# Minibinder design review: Evtepia spore cortex-lytic protein

The target was the spore cortex-lytic protein from Evtepia, possibly a single domain of it.

Target sequence: MPYSGTLMTRVFTSRSQLPVEDAAVSILQHEPGGRQRLINIQTSDRSGNTVPTIIETPDAQNSQSPGQETPFSLCDIWVECPGYQLLLIQNVQIFPGIASIQDLPLIPLAETGGRPASKVDISPQDL

Starting minibinder: MTFREYTERFVEENREKIRAAFGSDEAIQIIGGMIAYVQKFRLPVDSPLFALLAEDIRDGDYAQARMISPVLEKLFDKWLAENQ

Backbone model:
């Protein structure tokens, strides 16, 4: 029987720490060859929370044996919400039997002068 | 206008290009929706969801696109309601 842990997230504004509802939260794992696989995608609820996602992990006893795989799984989290900068969290460790909580602070897009623009400045190339 | 209506208009205007690139009517709906979403919110072209779906769709695998599509639709419609 495979082992597992869970990952729950909390989405909030970085500065005011107010919950952010309806942020798209993606949980992914890397596959051989560099492609990523989507484990789950949710929107955050009114309190900024997601429902725990079950993530398969190696056996907890692997940390006791030389040459064994690590006792945790790695995953990445991508957070997208209109009006906020894209947030990428990498290499979150999920341990068997552990309920993990990852905080996801979002930064609102900064605007100065002129008309408001709906723009996420994470890359030099815009669409 | 709803997300579905916006994406249908975009797809209609670009149908030949999308069909030639992806070869599937299902892909046309999903890709058109993502392009419309990105253009409306000015998200970067290298959004990780875009990159993920483009590879899948070229391989004829729509499982992840079906997981993502309803989330994007919800977010687009929320944005419209808040910015109308």
């Amino acid at each position: 029987m495979p082992y597992s842990g869970t990952l729950m997230t909390r989405v909030f504004t970085s500065r005011s720490q107010l919950p952010v509802e309806d942020a798209a939260v993606s949980i992914l794992q890397h596959e051989p060859g560099g492609r990523q696989r989507l484990i789950n995608i949710q929107t955050s609820d009114r309190s900024g929370n997601t429902v725990p996602t079950i993530i398969e992990t190696p056996d907890a006893q692997n940390s006791q044996s030389p040459g064994q795989e690590t006792p945790f799984s790695l995953c990445d989290i991508w957070v997208e919400c209109p009006g906020y900068q894209l947030l990428l969290i990498q290499n979150v460790q999920i341990f068997p039997g552990i309920a993990s909580i990852q905080d996801l602070p979002l930064i609102p897009l900064a605007e100065t002068g002129g008309r408001p623009a709906s723009k996420v400045d994470i890359s030099p190339q815009d669409l | 206008m709803t997300f579905r209506e916006y994406t249908e208009r975009f797809v209609e205007e670009n149908r030949e290009k999308i069909r030639a690139a992806f070869g599937s009517d299902e892909a046309i709906q999903i890709i058109g929706g993502m392009i419309a979403y990105v253009q409306k919110f000015r998200l970067p072209v290298d959004s990780p969801l875009f990159a993920l779906l483009a590879e899948d769709i070229r391989d004829g695998d729509y499982a992840q696109a079906r997981m993502i599509s309803p989330v994007l639709e919800k977010l687009f419609d929320k944005w419209l309601a808040e910015n109308q």

All structures and binding effects described here were computed, and none was measured.

## 1. Met67 and Lys78

Threonine in place of both Met67 and Lys78 in the binder's fourth helix was predicted to be severely damaging. Met67 had rested against target Leu38, and Lys78 had formed a salt bridge with target Asp22. Threonine is short and a weak helix former, so either substitution could have been responsible. The mutant could not be placed reliably on the target, and the starting design remained the reference.

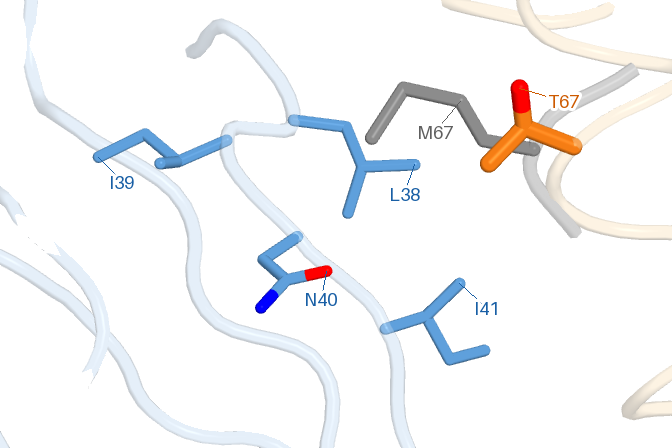
Threonine (orange) in place of Met67 (gray), with target Leu38, Ile39, Asn40 and Ile41 (blue). Throughout, dashed lines are the polar contacts of just the one model drawn; only those that persist from model to model count as bonds in the text.

## 2. Gln39 and Pro48

With methionine in place of Gln39 and aspartate in place of Pro48, computed binding went down. Gln39 had made no lasting contact, whereas Pro48, in the third helix, had lain against target Trp78 and Leu86. A charge probably suited that nonpolar patch poorly, although the mutant's placement was uncertain and neither substitution was tested alone.

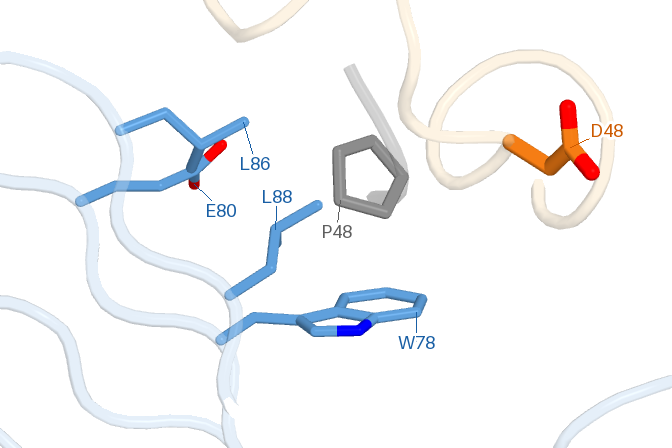
Aspartate in place of Pro48, overlaid on the earlier pose beside target Trp78, Glu80 and Leu86.

## 3. Val45 and Glu55

Isoleucine in place of Val45 and valine in place of Glu55 were predicted to be tolerated, without a gain, and were not kept. Loop position 45 stayed off the interface. The salt bridge from Glu55 to target Arg35 disappeared while binder Leu52 met target Trp78, suggesting that the bridge was dispensable or its loss offset.

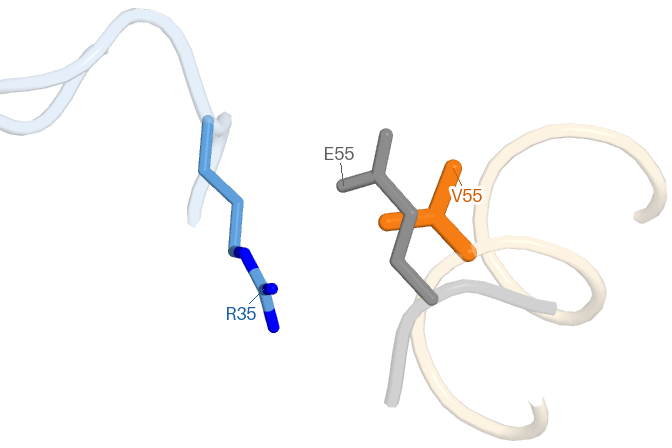
Valine in place of Glu55, beside target Arg35.

## 4. Asp56

Tyrosine in place of Asp56 gave a better predicted binder, which became the reference. In the third helix, aspartate had paired with target Arg35. Tyrosine lay against Arg35 and Leu38 and hydrogen-bonded to the backbone of target Gln36 and Leu38. A ring tipped with a hydroxyl seemed to suit a strand offering both nonpolar surface and free backbone groups, though several contacts elsewhere also rearranged.

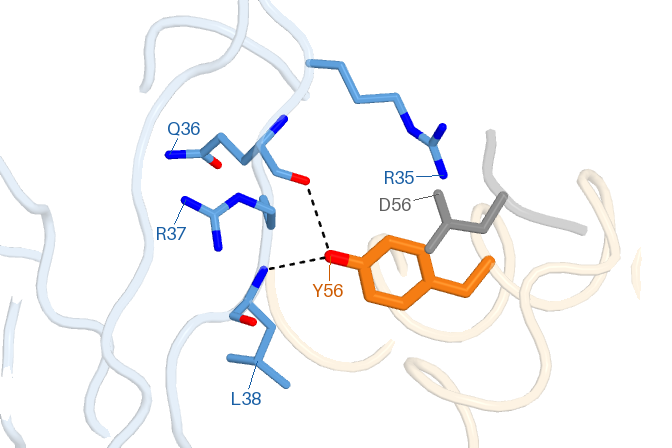
Tyrosine in place of Asp56, along target Arg35 to Leu38.

## 5. Leu49 and Tyr56

Histidine in place of Leu49, together with tryptophan in place of Tyr56, was expected to hurt greatly. Leu49 had touched target Ile41 and Glu80, and Tyr56 had gripped the strand around Leu38. Histidine is more polar than leucine, and the bulkier tryptophan lacks tyrosine's hydroxyl. Either could have mattered, and no dependable bound arrangement emerged.

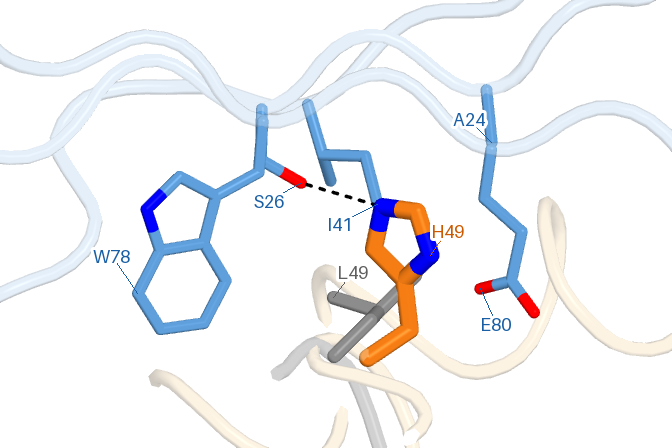
Histidine in place of Leu49, near target Ala24, Ser26, Ile41, Trp78 and Glu80.

## 6. Leu52

Computed binding fell sharply with tyrosine in place of Leu52. Leucine had sat against target Trp78, but tyrosine reached instead to Leu28 and Gln36 through Leu38, bonding to the Leu38 backbone. Binder Tyr56 lost its own bond there, and Leu49 lost its contact with target Ile41 and its backbone bond to Glu80. The larger ring apparently displaced more useful interactions than it supplied.

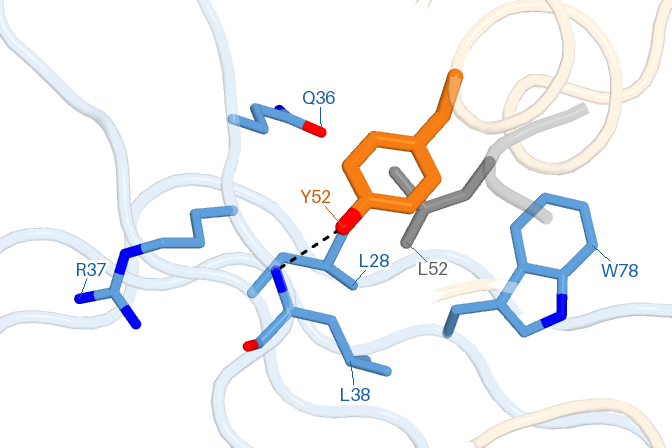
Tyrosine in place of Leu52, among target Leu28, Gln36, Arg37, Leu38 and Trp78.

## 7. Leu49 and Leu75

A mutant with histidine in place of Leu49 and tyrosine in place of Leu75 was less likely to bind, by the model. Histidine made hydrogen bonds to target Ser26 and Glu80. Where Leu75 had covered target Ala24, Glu80 and Pro82, tyrosine added bonds to the backbone of Asp22, Ala24 and Glu80. However, the binder shifted, separating Val71 from target Ala24, and Lys78 and Trp79 from Pro82. The new bonds probably did not repay the lost packing.

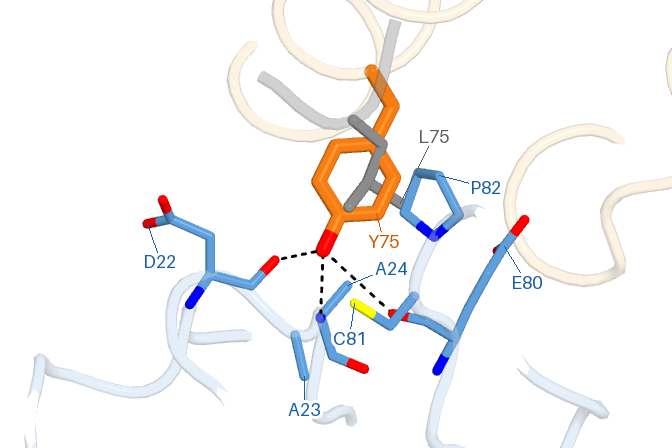
Tyrosine in place of Leu75, near target Asp22, Ala24, Glu80 and Pro82.

## 8. Ser24 and Met67

Aspartate in place of Ser24 and arginine in place of Met67 were predicted to be highly advantageous, and both entered the reference. Binder position 24, in a loop, had no steady target partner before or after. Arginine traded methionine's contact with target Leu38 for a hydrogen bond to the Ile39 backbone, while Tyr56 let go of Arg35 and Gln36. Arginine's long, hydrogen-donating side chain was a plausible contributor, but this pair could not establish that.

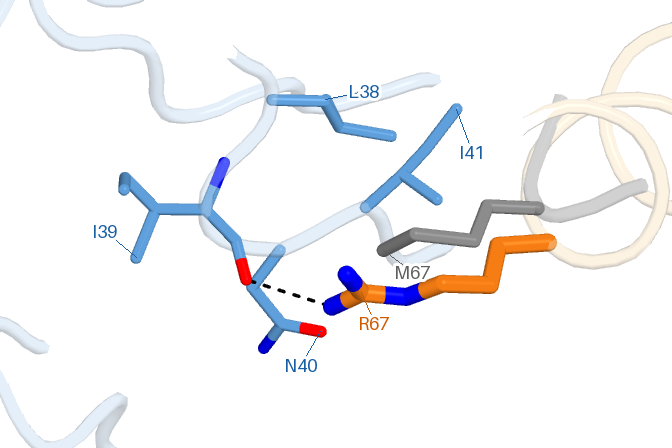
Arginine in place of Met67, along target Leu38 to Ile41.

## 9. Ile35

Alanine in place of Ile35 made a poorer predicted binder. Neither residue engaged the target from the second helix, and contacts elsewhere were only gained, so the interface did not explain the decline. The smaller side chain may have weakened the binder's own packing.

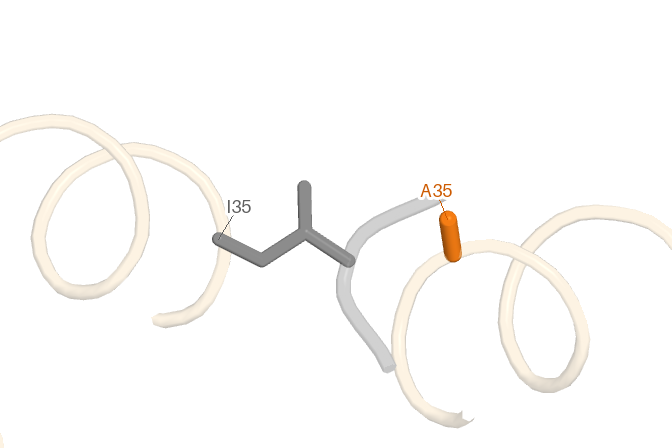
Alanine in place of Ile35, with the earlier binder overlaid on the new pose.

## 10. Pro48 and Glu82

Isoleucine in place of Pro48 and valine in place of Glu82 were expected to hurt. Isoleucine preserved contact with target Trp78 and Leu86, and its backbone bonded to Glu80, but binder Leu52 moved from Trp78 to Leu28. Valine lost the contact that Glu82 had made with target Pro82. Either disturbance could have accounted for the decline.

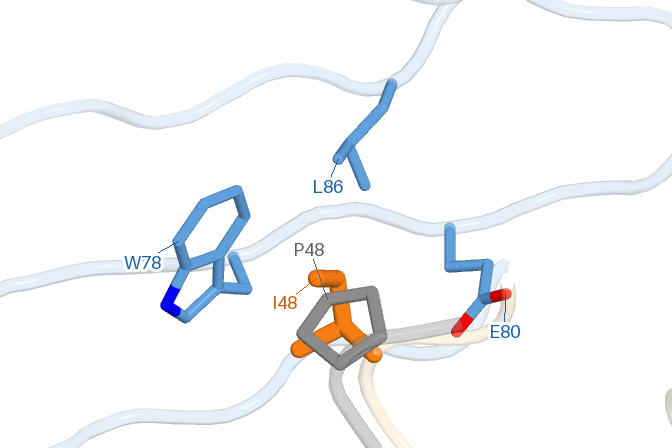
Isoleucine in place of Pro48, beside target Trp78, Glu80 and Leu86.

## 11. Arg42

With glutamate in place of Arg42, the binder was far less likely to bind, by the model. This loop position had no stable target contact in either form, and the small changes elsewhere did not explain so large a drop. Reversing the charge might have unsettled the loop or the longer-range electrostatics.

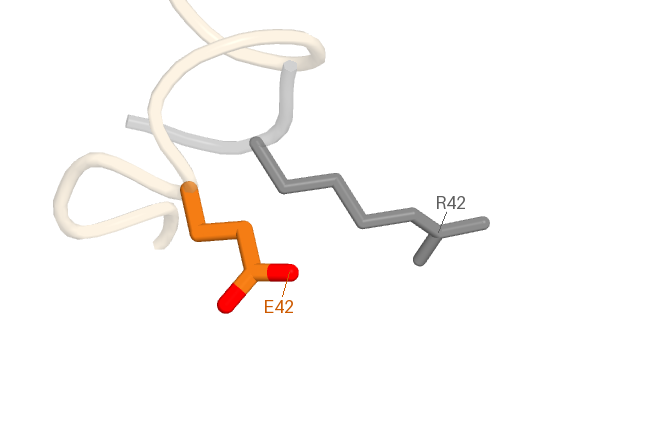
Glutamate in place of Arg42, with no target residue close enough to show.

## 12. Tyr56

Restoring aspartate in place of Tyr56 sent computed binding steeply down. The packing and backbone hydrogen bond that tyrosine had made with target Leu38 vanished, and aspartate did not recover its earlier salt bridge to Arg35. This supported tyrosine's value even after its contacts had narrowed to Leu38.

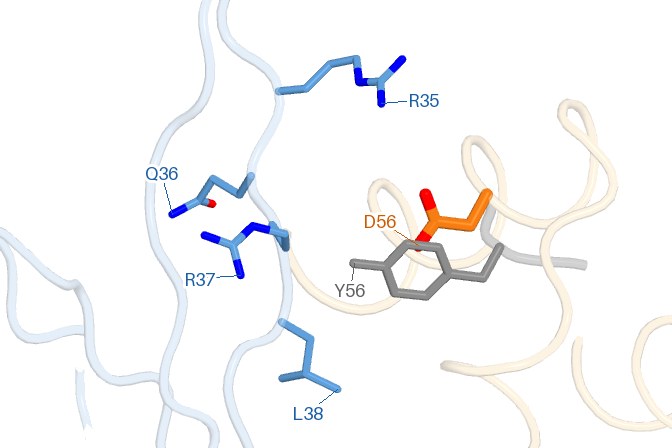
Aspartate in place of Tyr56, along target Arg35 to Leu38.

## 13. Arg67

Glutamate in place of Arg67 produced a much poorer predicted binder. The hydrogen bond to the target Ile39 backbone was lost, and glutamate only grazed Leu38 and Ile41. Being shorter and unable to donate to a backbone carbonyl, it probably could not fill arginine's role. This showed that position 67 mattered by itself, without settling what Asp24 contributed.

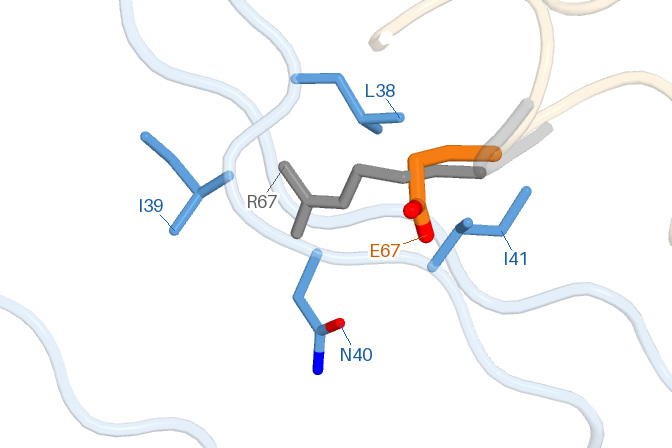
Glutamate in place of Arg67, along target Leu38 to Ile41.

## 14. Ala27 and Pro44

Aspartate in place of Ala27 and alanine in place of Pro44 were expected to help, and this mutant became the reference. Neither position, in the second helix and the following loop respectively, contacted the target consistently before or after. The contacts left the gain unexplained, and neither substitution could be credited alone.

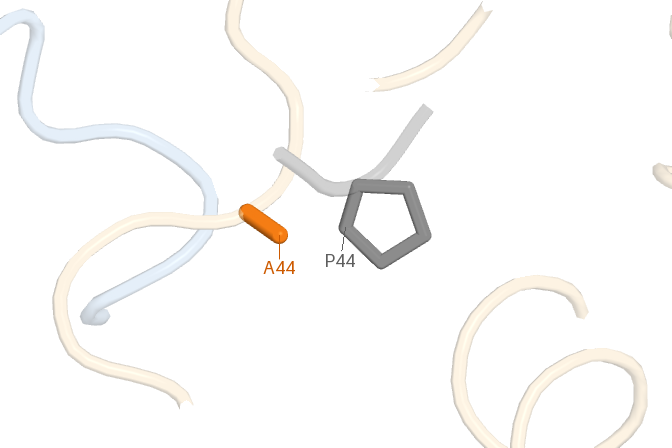
Alanine in place of Pro44, with no target residue near enough to draw.

## 15. Leu52

Serine in place of Leu52 was predicted to be damaging. Leucine had leaned on target Trp78, which the small, polar serine scarcely reached. Taken with the tyrosine mutant, this suggested a need for a medium-sized nonpolar side chain.

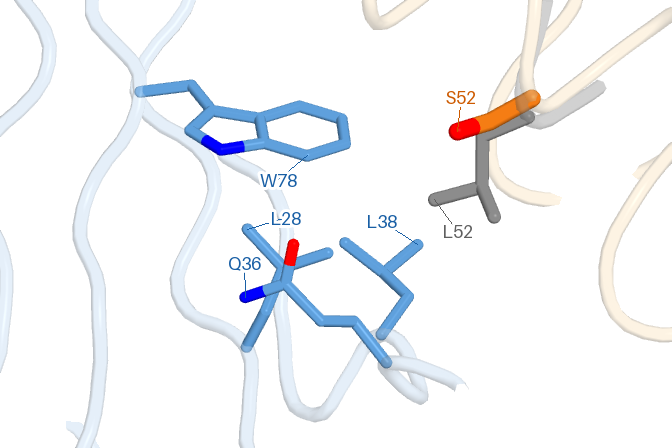
Serine in place of Leu52, among target Leu28, Gln36, Leu38 and Trp78.

## 16. Pro48 and Trp79

Computed binding declined with tryptophan in place of Pro48 and histidine in place of Trp79. The new tryptophan kept target Trp78 and Leu86 and also reached Ser26 and Leu28, while histidine still touched Pro82. Yet the binder shifted, losing Leu52's contact with Trp78 and Glu55's salt bridge to Arg35. Crowding at position 48 was a possible cause, though not an isolated one.

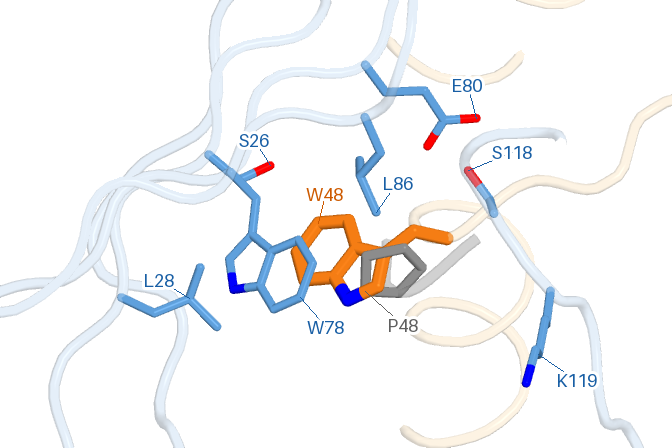
Tryptophan in place of Pro48, near target Ser26, Leu28, Trp78, Glu80 and Leu86.

## The resulting design and the target's preferences

Mutant 14 was the best overall, a far better predicted binder than the starting design. It carried Asp24, Asp27, Ala44, Tyr56 and Arg67, and its interface was modelled with confidence.

Final sequence: MTFREYTERFVEENREKIRAAFGDDEDIQIIGGMIAYVQKFRLAVDSPLFALLAEYIRDGDYAQARRISPVLEKLFDKWLAENQ

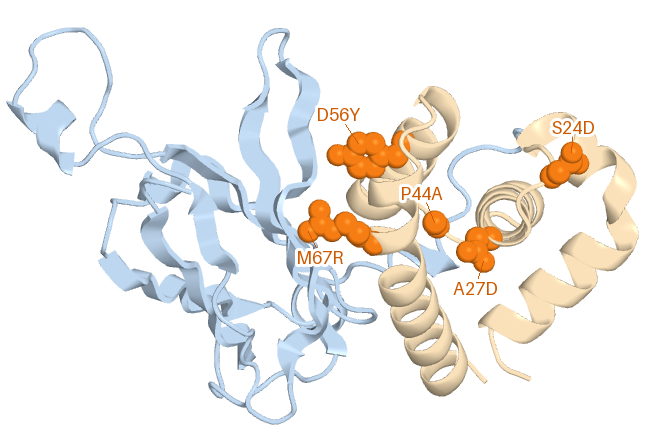
The final complex, with the target pale blue, the binder pale orange and the substituted side chains as orange spheres.

The predictions favored side chains that reached the backbone of the target's Leu38–Ile39 strand: tyrosine at binder position 56 and arginine at 67, alongside Gln64. They also favored compact nonpolar packing, with Pro48 and Leu52 on target Trp78, Leu49 on Ile41, Ile68 on Leu38, Val71 and Leu75 around Ala24, and Trp79 on Pro82. Binder Ser47 bonded to target Glu80, Lys74 paired with Asp22, and Glu55 and Asp59 paired with Arg35, although Glu55 appeared replaceable.

The predictions disfavored acidic residues at 56 and 67, tyrosine or serine at 52, and every mutant that replaced Pro48 or Leu49, though those always carried a second substitution. Larger side chains that added contacts while shifting the binder fared poorly. Away from the interface, the predictions favored keeping Ile35 and Arg42.